# Mutating a nanobody against dynein light chain roadblock

The target is dynein light chain roadblock from Cunninghamellaceae.

Target sequence: MVSVSVEIEETIKRISGRKGVKGVIIMNHSGQTIRTTMEPERTKEYALQYSPLVKQSQSTVSALDEENDLTFLRIRTKKHEVMIAPNEEYVLLVIQNPAETVQS

Starting nanobody, numbered sequentially along the chain: QVQLVETGGGLVQPGGSLKLSCAASGSISSFVTVGWYRQAPGKQRELVATMRSSGRTYSEDSVKGRFTISRDNAKNTVYLQMNSLKPEDTAVYYCNALDLLSLFEEYWGQGTQVTVSS

The predicted pose of the binder on its target:
Amino acid sequence: MVSVSVEIEETIKRISGRKGVKGVIIMNHSGQTIRTTMEPERTKEYALQYSPLVKQSQSTVSALDEENDLTFLRIRTKKHEVMIAPNEEYVLLVIQNPAETVQS
Amino acid sequence: QVQLVETGGGLVQPGGSLKLSCAASGSISSFVTVGWYRQAPGKQRELVATMRSSGRTYSEDSVKGRFTISRDNAKNTVYLQMNSLKPEDTAVYYCNALDLLSLFEEYWGQGTQVTVSS
Repeated sequence: MVSVSVEIEETIKRISGRKGVKGVIIMNHSGQTIRTTMEPERTKEYALQYSPLVKQSQSTVSALDEENDLTFLRIRTKKHEVMIAPNEEYVLLVIQNPAETVQS
Repeated sequence: QVQLVETGGGLVQPGGSLKLSCAASGSISSFVTVGWYRQAPGKQRELVATMRSSGRTYSEDSVKGRFTISRDNAKNTVYLQMNSLKPEDTAVYYCNALDLLSLFEEYWGQGTQVTVSS
């Protein structure tokens, strides 16, 4: 049976190679970093800011329907997009340049 | 790019069983969610059952206890076991996946027809 840590490493490798991906962060539900492709200081900033947002988003979804849960959150800004996928064990963050910005 | 192909539909009598398969062209271990939807003639497509990457499942009330979603990661295949079939289960059944490795793109199969009639 393939371990969770081996699956995490394979996932990061595959995602990091995708066009436009600027970074990948895997953190626990307390916002502590498990894996990152980004510099430590930048990783800390993202984890600090996004961890409470994910918790609030999960709470919002469950407050509206106890049998529902958050599967995926996408935040698009003018500079990049943050894609967030929480599961039972960790939270995955992917930072990507939007495909719509073909000029820079 | 992930392709999903459903098989296993057909004609079955009320009370009968069918097992649907959804074969993926890539690894299903990277699916954030995978699920089955159905669409009966003249109705909107509705959720039937889902599975998270953790293995946790959900089934709609109308099929709970009768339908079971499962997977085989080695074969890259998702299943829907359908028991105690009723005429109201008649529909086209679609496999759906949200794939992490495609940066959260959503994929649908072409569907397989299930007909429950005497």

All structures and binding outcomes here are computed rather than measured.

## Arg56Phe and Ser102Gly

How do Arg56Phe and Ser102Gly affect affinity? Predicted affinity falls sharply against the reference, meaning the best design so far, here the starting nanobody.

Arg56 in CDR2 forms salt bridges with the target's Asp69 and Glu88, which phenylalanine cannot do. Ser102 in CDR3 only grazes target Arg18. Lost charge pairing is a plausible cause, though glycine may also loosen its loop, and the mutant has no reliable pose.

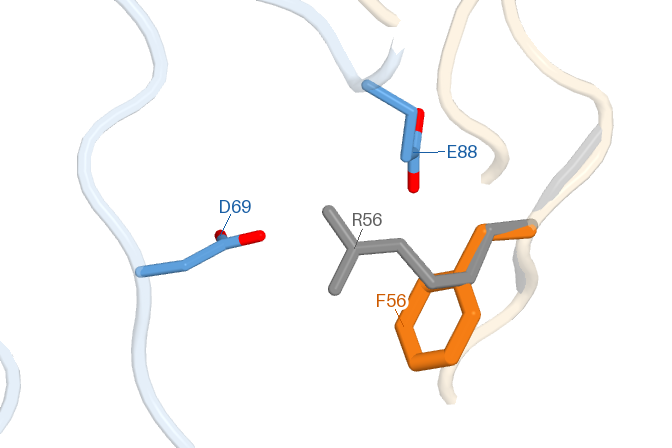
Arg56Phe laid onto the reference pose, with the old side chain gray, the new one orange, and target Asp69 and Glu88 blue. These views use one predicted model apiece and draw its polar contacts as dashes; only those that persist from model to model count as bonds in the text.

## Ser54Thr and Phe104Leu

Would Ser54Thr with Phe104Leu be a gain or a loss for binding? A large predicted loss.

Ser54 in CDR2 just brushes target Glu88, whereas Phe104 in CDR3 rests against the target's Phe72, Met83 and Ala85. The mutant cannot be placed confidently, but removing the ring looks the more disruptive change.

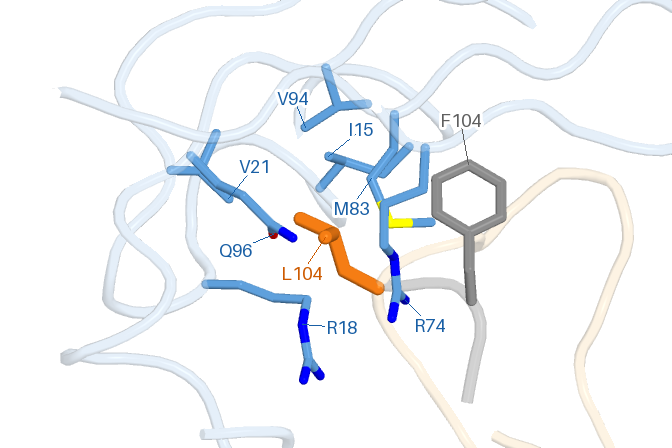
Phe104Leu with target residues including Arg18, Arg74 and Met83.

## Phe104Leu

Should I expect Phe104Leu alone to boost binding? No, expect a steep decline.

This mutation is enough to leave the binding mode uncertain. Leucine is still hydrophobic, so the patch around target Phe72 probably needs the size and flat face of the phenyl ring as well.

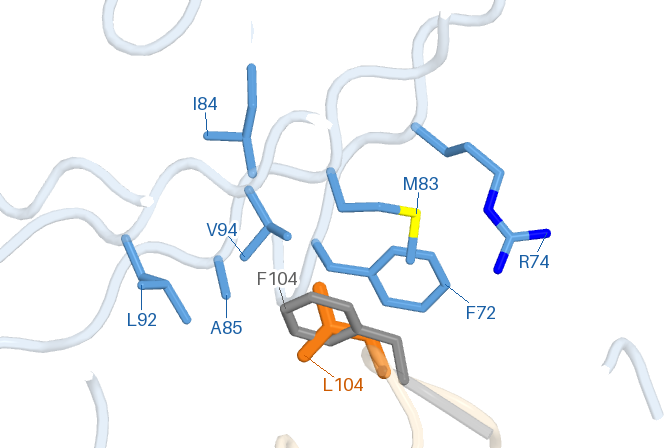
Phe104Leu with target residues including Phe72, Met83 and Ala85.

## Leu100Trp and Leu101Trp

Are Leu100Trp and Leu101Trp predicted to strengthen or weaken binding? They are predicted to weaken it greatly.

In CDR3, Leu100 nestles against the target's Thr11, Ile15 and Leu92, and Leu101 lies along target Arg14. Two bulky indoles may not fit beside this helix, although there is no dependable pose to show a clash.

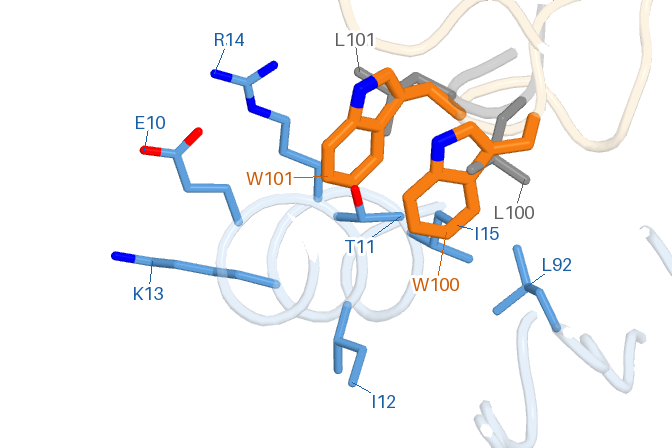
Leu100Trp and Leu101Trp laid onto the reference pose, with target Thr11, Arg14, Ile15 and Leu92.

## Arg52Gln and Leu103Ile

What do Arg52Gln and Leu103Ile do to affinity? Computed affinity drops steeply.

Arg52 in CDR2 makes a salt bridge to target Asp69, leans on target Thr71 and hydrogen-bonds to the backbone of target Pro86. Leu103 in CDR3 meets the target's Arg18, Val21 and Met83. Glutamine removes a charge and isoleucine moves a branch point, so either could explain why no convincing complex emerges.

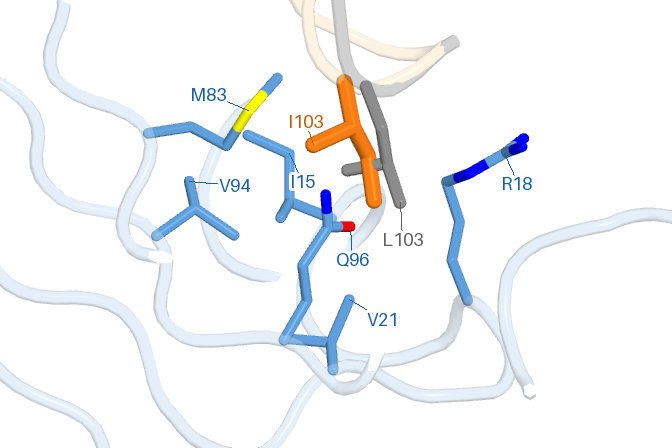
Leu103Ile with target residues including Arg18, Val21 and Met83.

## Phe104His

Would Phe104His be a gain or a loss? A heavy loss in predicted binding.

Histidine keeps a flat ring but is smaller and more polar, which probably suits the target's nonpolar Phe72, Met83 and Ala85 poorly. Its own contacts cannot be assigned reliably.

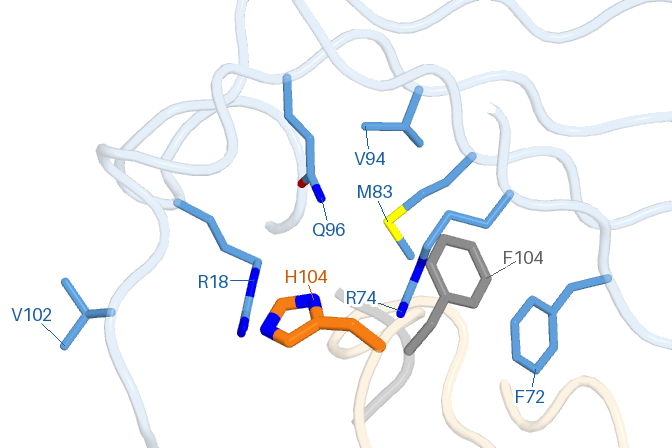
Phe104His with target residues including Phe72, Arg74 and Met83.

## Ser27Thr and Arg52Phe

Should I expect Ser27Thr with Arg52Phe to improve binding? No, expect a large decline.

Ser27 in CDR1 has no consistent target partner, so suspicion falls on position 52. Phenylalanine can supply neither the salt bridge to target Asp69 nor the hydrogen bond to target Pro86. The mutant's placement is uncertain.

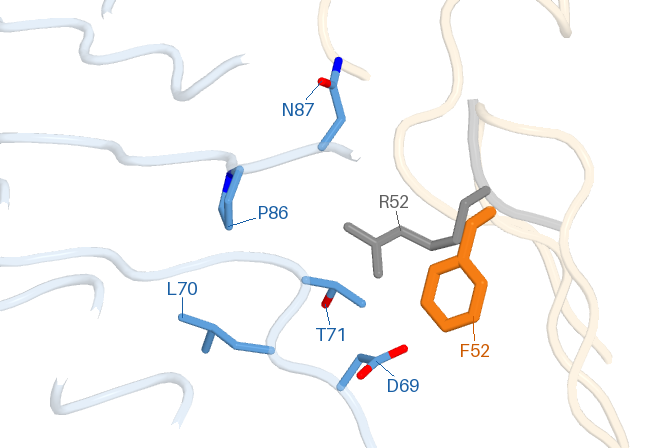
Arg52Phe with target residues including Asp69, Thr71 and Pro86.

## Ser54Asp and Phe104Trp

Do Ser54Asp and Phe104Trp strengthen or weaken binding? They are predicted to weaken it severely.

Aspartate brings negative charge near target Glu88, while tryptophan may be too large for the site beside target Phe72 and Met83. With no trustworthy pose, repulsion and crowding both remain conjectures.

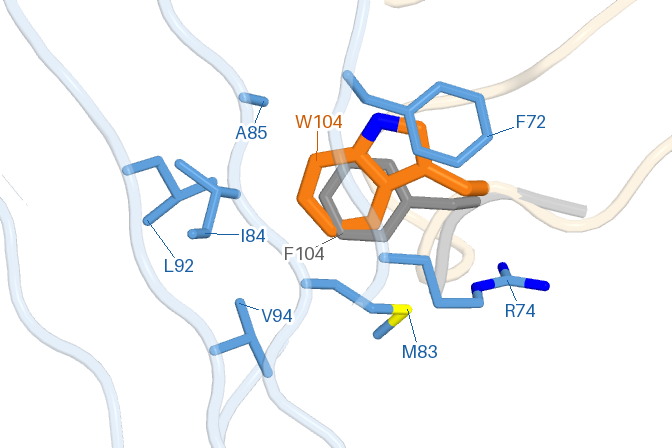
Phe104Trp with target residues including Phe72, Met83 and Ala85.

## Leu103Val

How does Leu103Val affect affinity? Predicted affinity decreases greatly.

Valine is shorter than leucine and branches closer to the backbone, so it probably cannot fill the space among the target's Arg18, Val21 and Met83. Even this modest change leaves no well-defined complex.

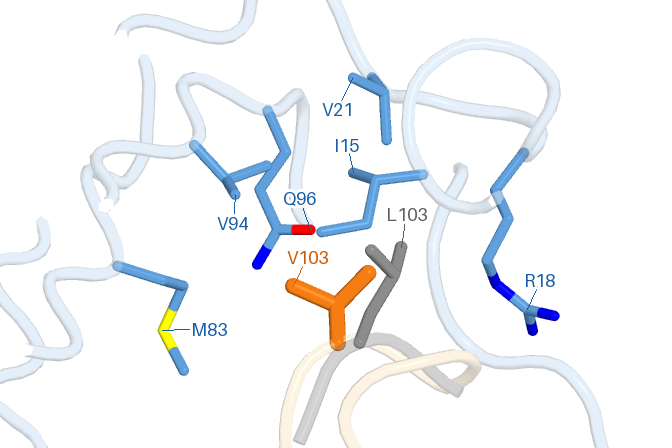
Leu103Val with target residues including Arg18, Val21 and Met83.

## Leu101Glu and Leu103Trp

Would Leu101Glu with Leu103Trp be a gain or a loss? A large predicted loss, so the starting nanobody remains the reference.

Glutamate could in principle pair with target Arg14, where Leu101 rests, but tryptophan may overfill the site by target Val21 and Met83. The pose is unresolved, and glutamate's own effect is unknown.

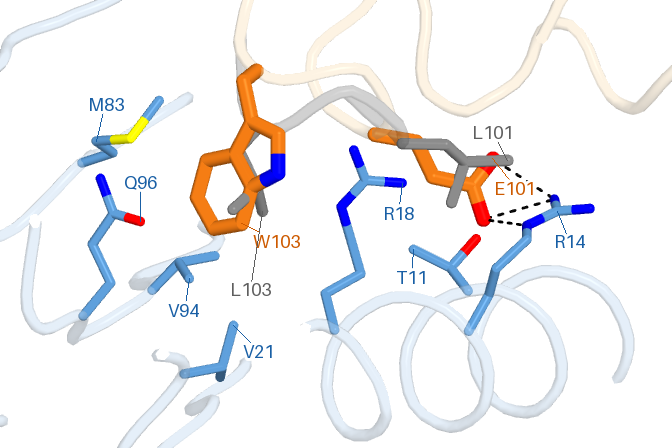
Leu101Glu and Leu103Trp with target residues including Arg14, Val21 and Met83.

## Ser27Met and Tyr58Trp

Should I expect Ser27Met with Tyr58Trp to boost binding? Yes, a boost is predicted, and both mutations enter the reference.

Tyr58 in CDR2 only skims target Glu67, whereas Trp58 hydrogen-bonds to it, presumably through the indole NH. Met27 just reaches target Arg14. Elsewhere, the binder's Val32 gains contact with target Thr71, and its Leu103 with target Gln96. The hydrogen bond may help, but neither mutation can be credited alone.

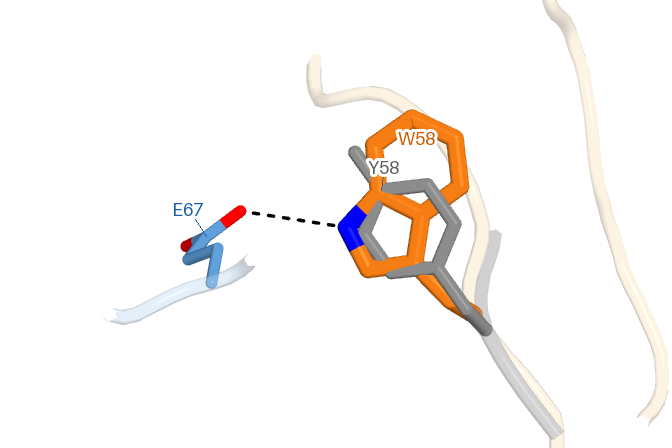
Tyr58Trp with target Glu67.

## Leu98Val and Leu101Ile

Are Leu98Val and Leu101Ile predicted to strengthen or weaken binding? To weaken it, so neither is kept.

In CDR3, Val98 still touches target Phe72 and Ile101 still touches target Arg14. The binder's Arg52 even adds a hydrogen bond to the backbone of target Leu70. These contacts do not explain the decline.

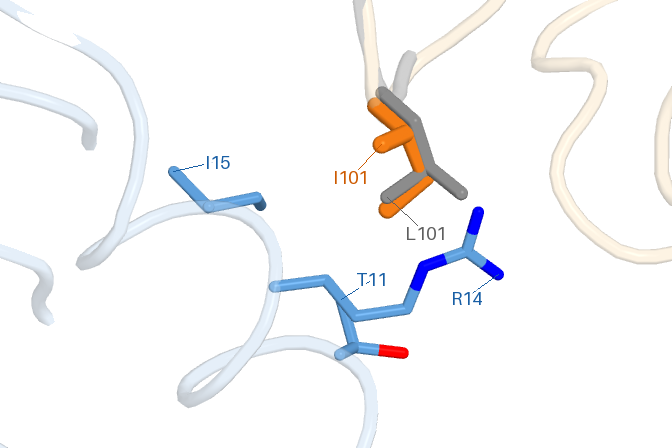
Leu101Ile with target Thr11, Arg14 and Ile15.

## Leu101Asp

What does Leu101Asp do to affinity? Predicted affinity increases, and this mutant becomes the reference.

Aspartate keeps leucine's contact with target Arg14 and adds a salt bridge to it, plus a backbone hydrogen bond to target Arg18. The binder's Leu103 also picks up target Ile15. An acidic side chain appears to suit this positively charged surface better than a hydrocarbon.

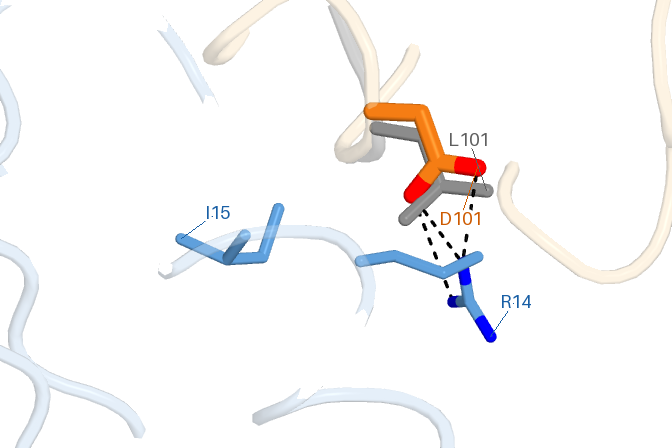
Leu101Asp with target Arg14 and Ile15.

## Met27Ser and Ser53Asp

Would Met27Ser with Ser53Asp be a gain or a loss? Neither: predicted binding stays about the same, and the reference stands.

Restoring serine removes Met27's packing against target Arg14. In CDR2, Asp53 hardly reaches target Asn87, like the serine before it. The binder's Leu103 loses target Val21, and its framework Asp61 approaches the like-charged target Glu67. These effects may be small or may mask a benefit.

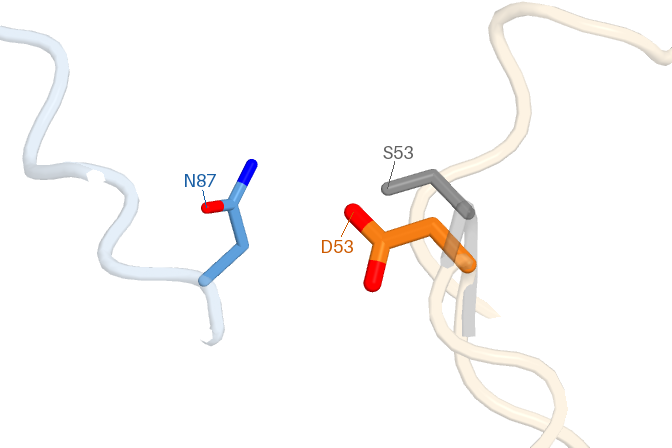
Ser53Asp with target Asn87.

## Ser53Asp and Ser54Arg

Should I expect Ser53Asp with Ser54Arg to improve binding? Yes, an improvement is predicted, and both are carried forward.

Asp53 now hydrogen-bonds to target Asn87. Arg54 trades serine's hydrogen bond to target Glu88 for a salt bridge with target Glu7, and lies across the target's Asn87, Glu88 and Glu89. A long, positive side chain plausibly suits this acidic region, though the gain belongs to the pair.

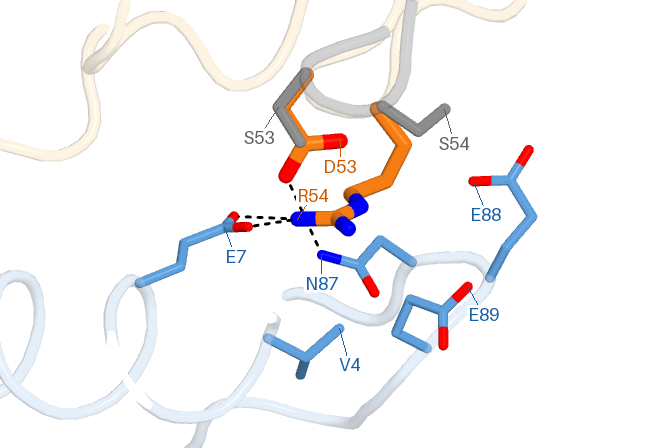
Ser53Asp and Ser54Arg with target Val4, Glu7, Asn87, Glu88 and Glu89.

## Arg54Thr and Phe104Gln

Do Arg54Thr and Phe104Gln strengthen or weaken binding? They are predicted to weaken it drastically.

Threonine cannot keep the salt bridge to target Glu7, and glutamine offers a polar amide to the target's nonpolar Phe72, Met83 and Ala85. Both may contribute, and no credible pose remains.

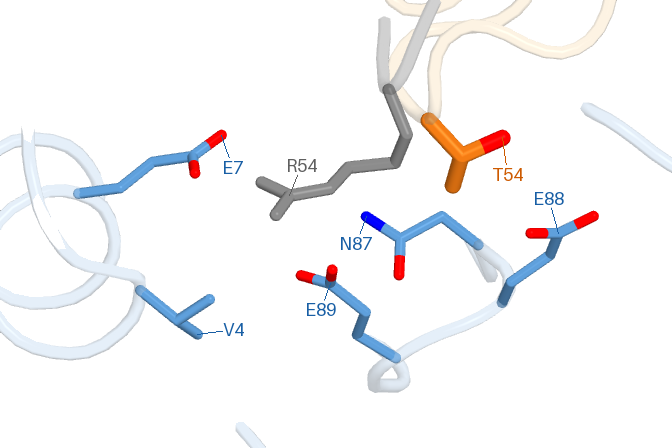
Arg54Thr with target residues including Glu7, Asn87 and Glu88.

## Leu100Val and Asp101Asn

How do Leu100Val and Asp101Asn affect affinity? Computed affinity decreases.

Val100 retains the target's Ile15 and Leu92. Asn101 keeps the backbone bond to target Arg18, but the salt bridge to target Arg14 becomes a hydrogen bond. The binder's Arg54 also loses its packing against target Glu88. The missing charge is a likely factor, though valine may share responsibility.

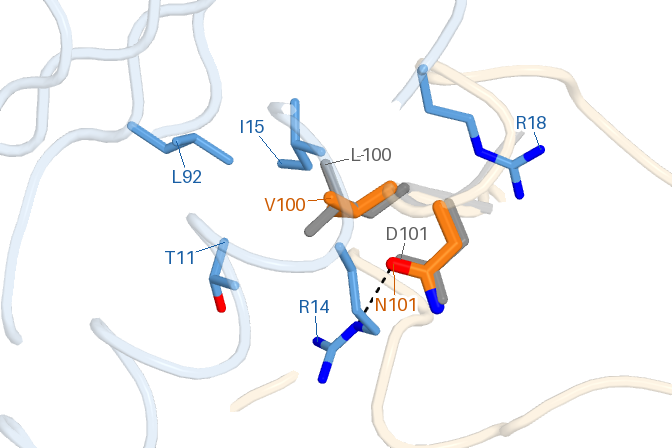
Leu100Val and Asp101Asn with target residues including Arg14, Ile15, Arg18 and Leu92.

## Leu103Gln and Phe104Tyr

Would Leu103Gln with Phe104Tyr be a gain or a loss? A large predicted loss, leaving the reference unchanged.

Together, Leu103 and Phe104 cover the target's Ile15, Val21, Phe72, Met83 and Ala85, and both make backbone hydrogen bonds to target Arg74. An amide and a hydroxyl are probably costly to bury here, though the mutant's pose is too uncertain to confirm this.

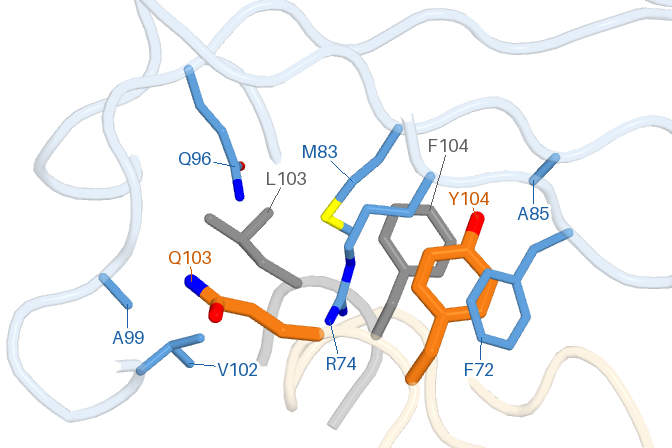
Leu103Gln and Phe104Tyr with target residues including Phe72, Arg74 and Met83.

## What does this target want from a binder?

The best design carries Ser27Met, Ser53Asp, Ser54Arg, Tyr58Trp and Leu101Asp. It is predicted to bind far better than the starting nanobody, with a confidently modelled interface.

Final sequence: QVQLVETGGGLVQPGGSLKLSCAASGMISSFVTVGWYRQAPGKQRELVATMRDRGRTWSEDSVKGRFTISRDNAKNTVYLQMNSLKPEDTAVYYCNALDLDSLFEEYWGQGTQVTVSS

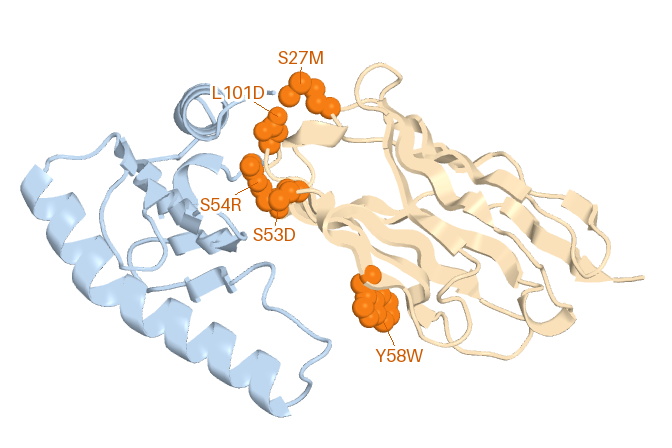
The final complex, with the target pale blue, the binder pale orange and the mutated side chains as orange spheres.

The predictions favor a closely fitted hydrophobic core in CDR3: Leu103 and Phe104, supported by Leu98 and Leu100. Every mutant altering 103 or 104 fares far worse, and Leu103Val, Phe104Leu and Phe104His each do so alone.

Around that core, they favor complementary charges. The binder's Asp101 pairs with target Arg14, while its Arg52, Arg54 and Arg56 engage the target's acidic Glu7, Asp69 and Glu88. The binder's Asp53 adds a hydrogen bond, though it and Arg54 show a benefit only as a pair, as do Met27 and Trp58.

The predictions argue against shrinking, enlarging or adding polarity to the core, and against neutralizing the surrounding salt bridges, although much of that evidence comes from double mutants.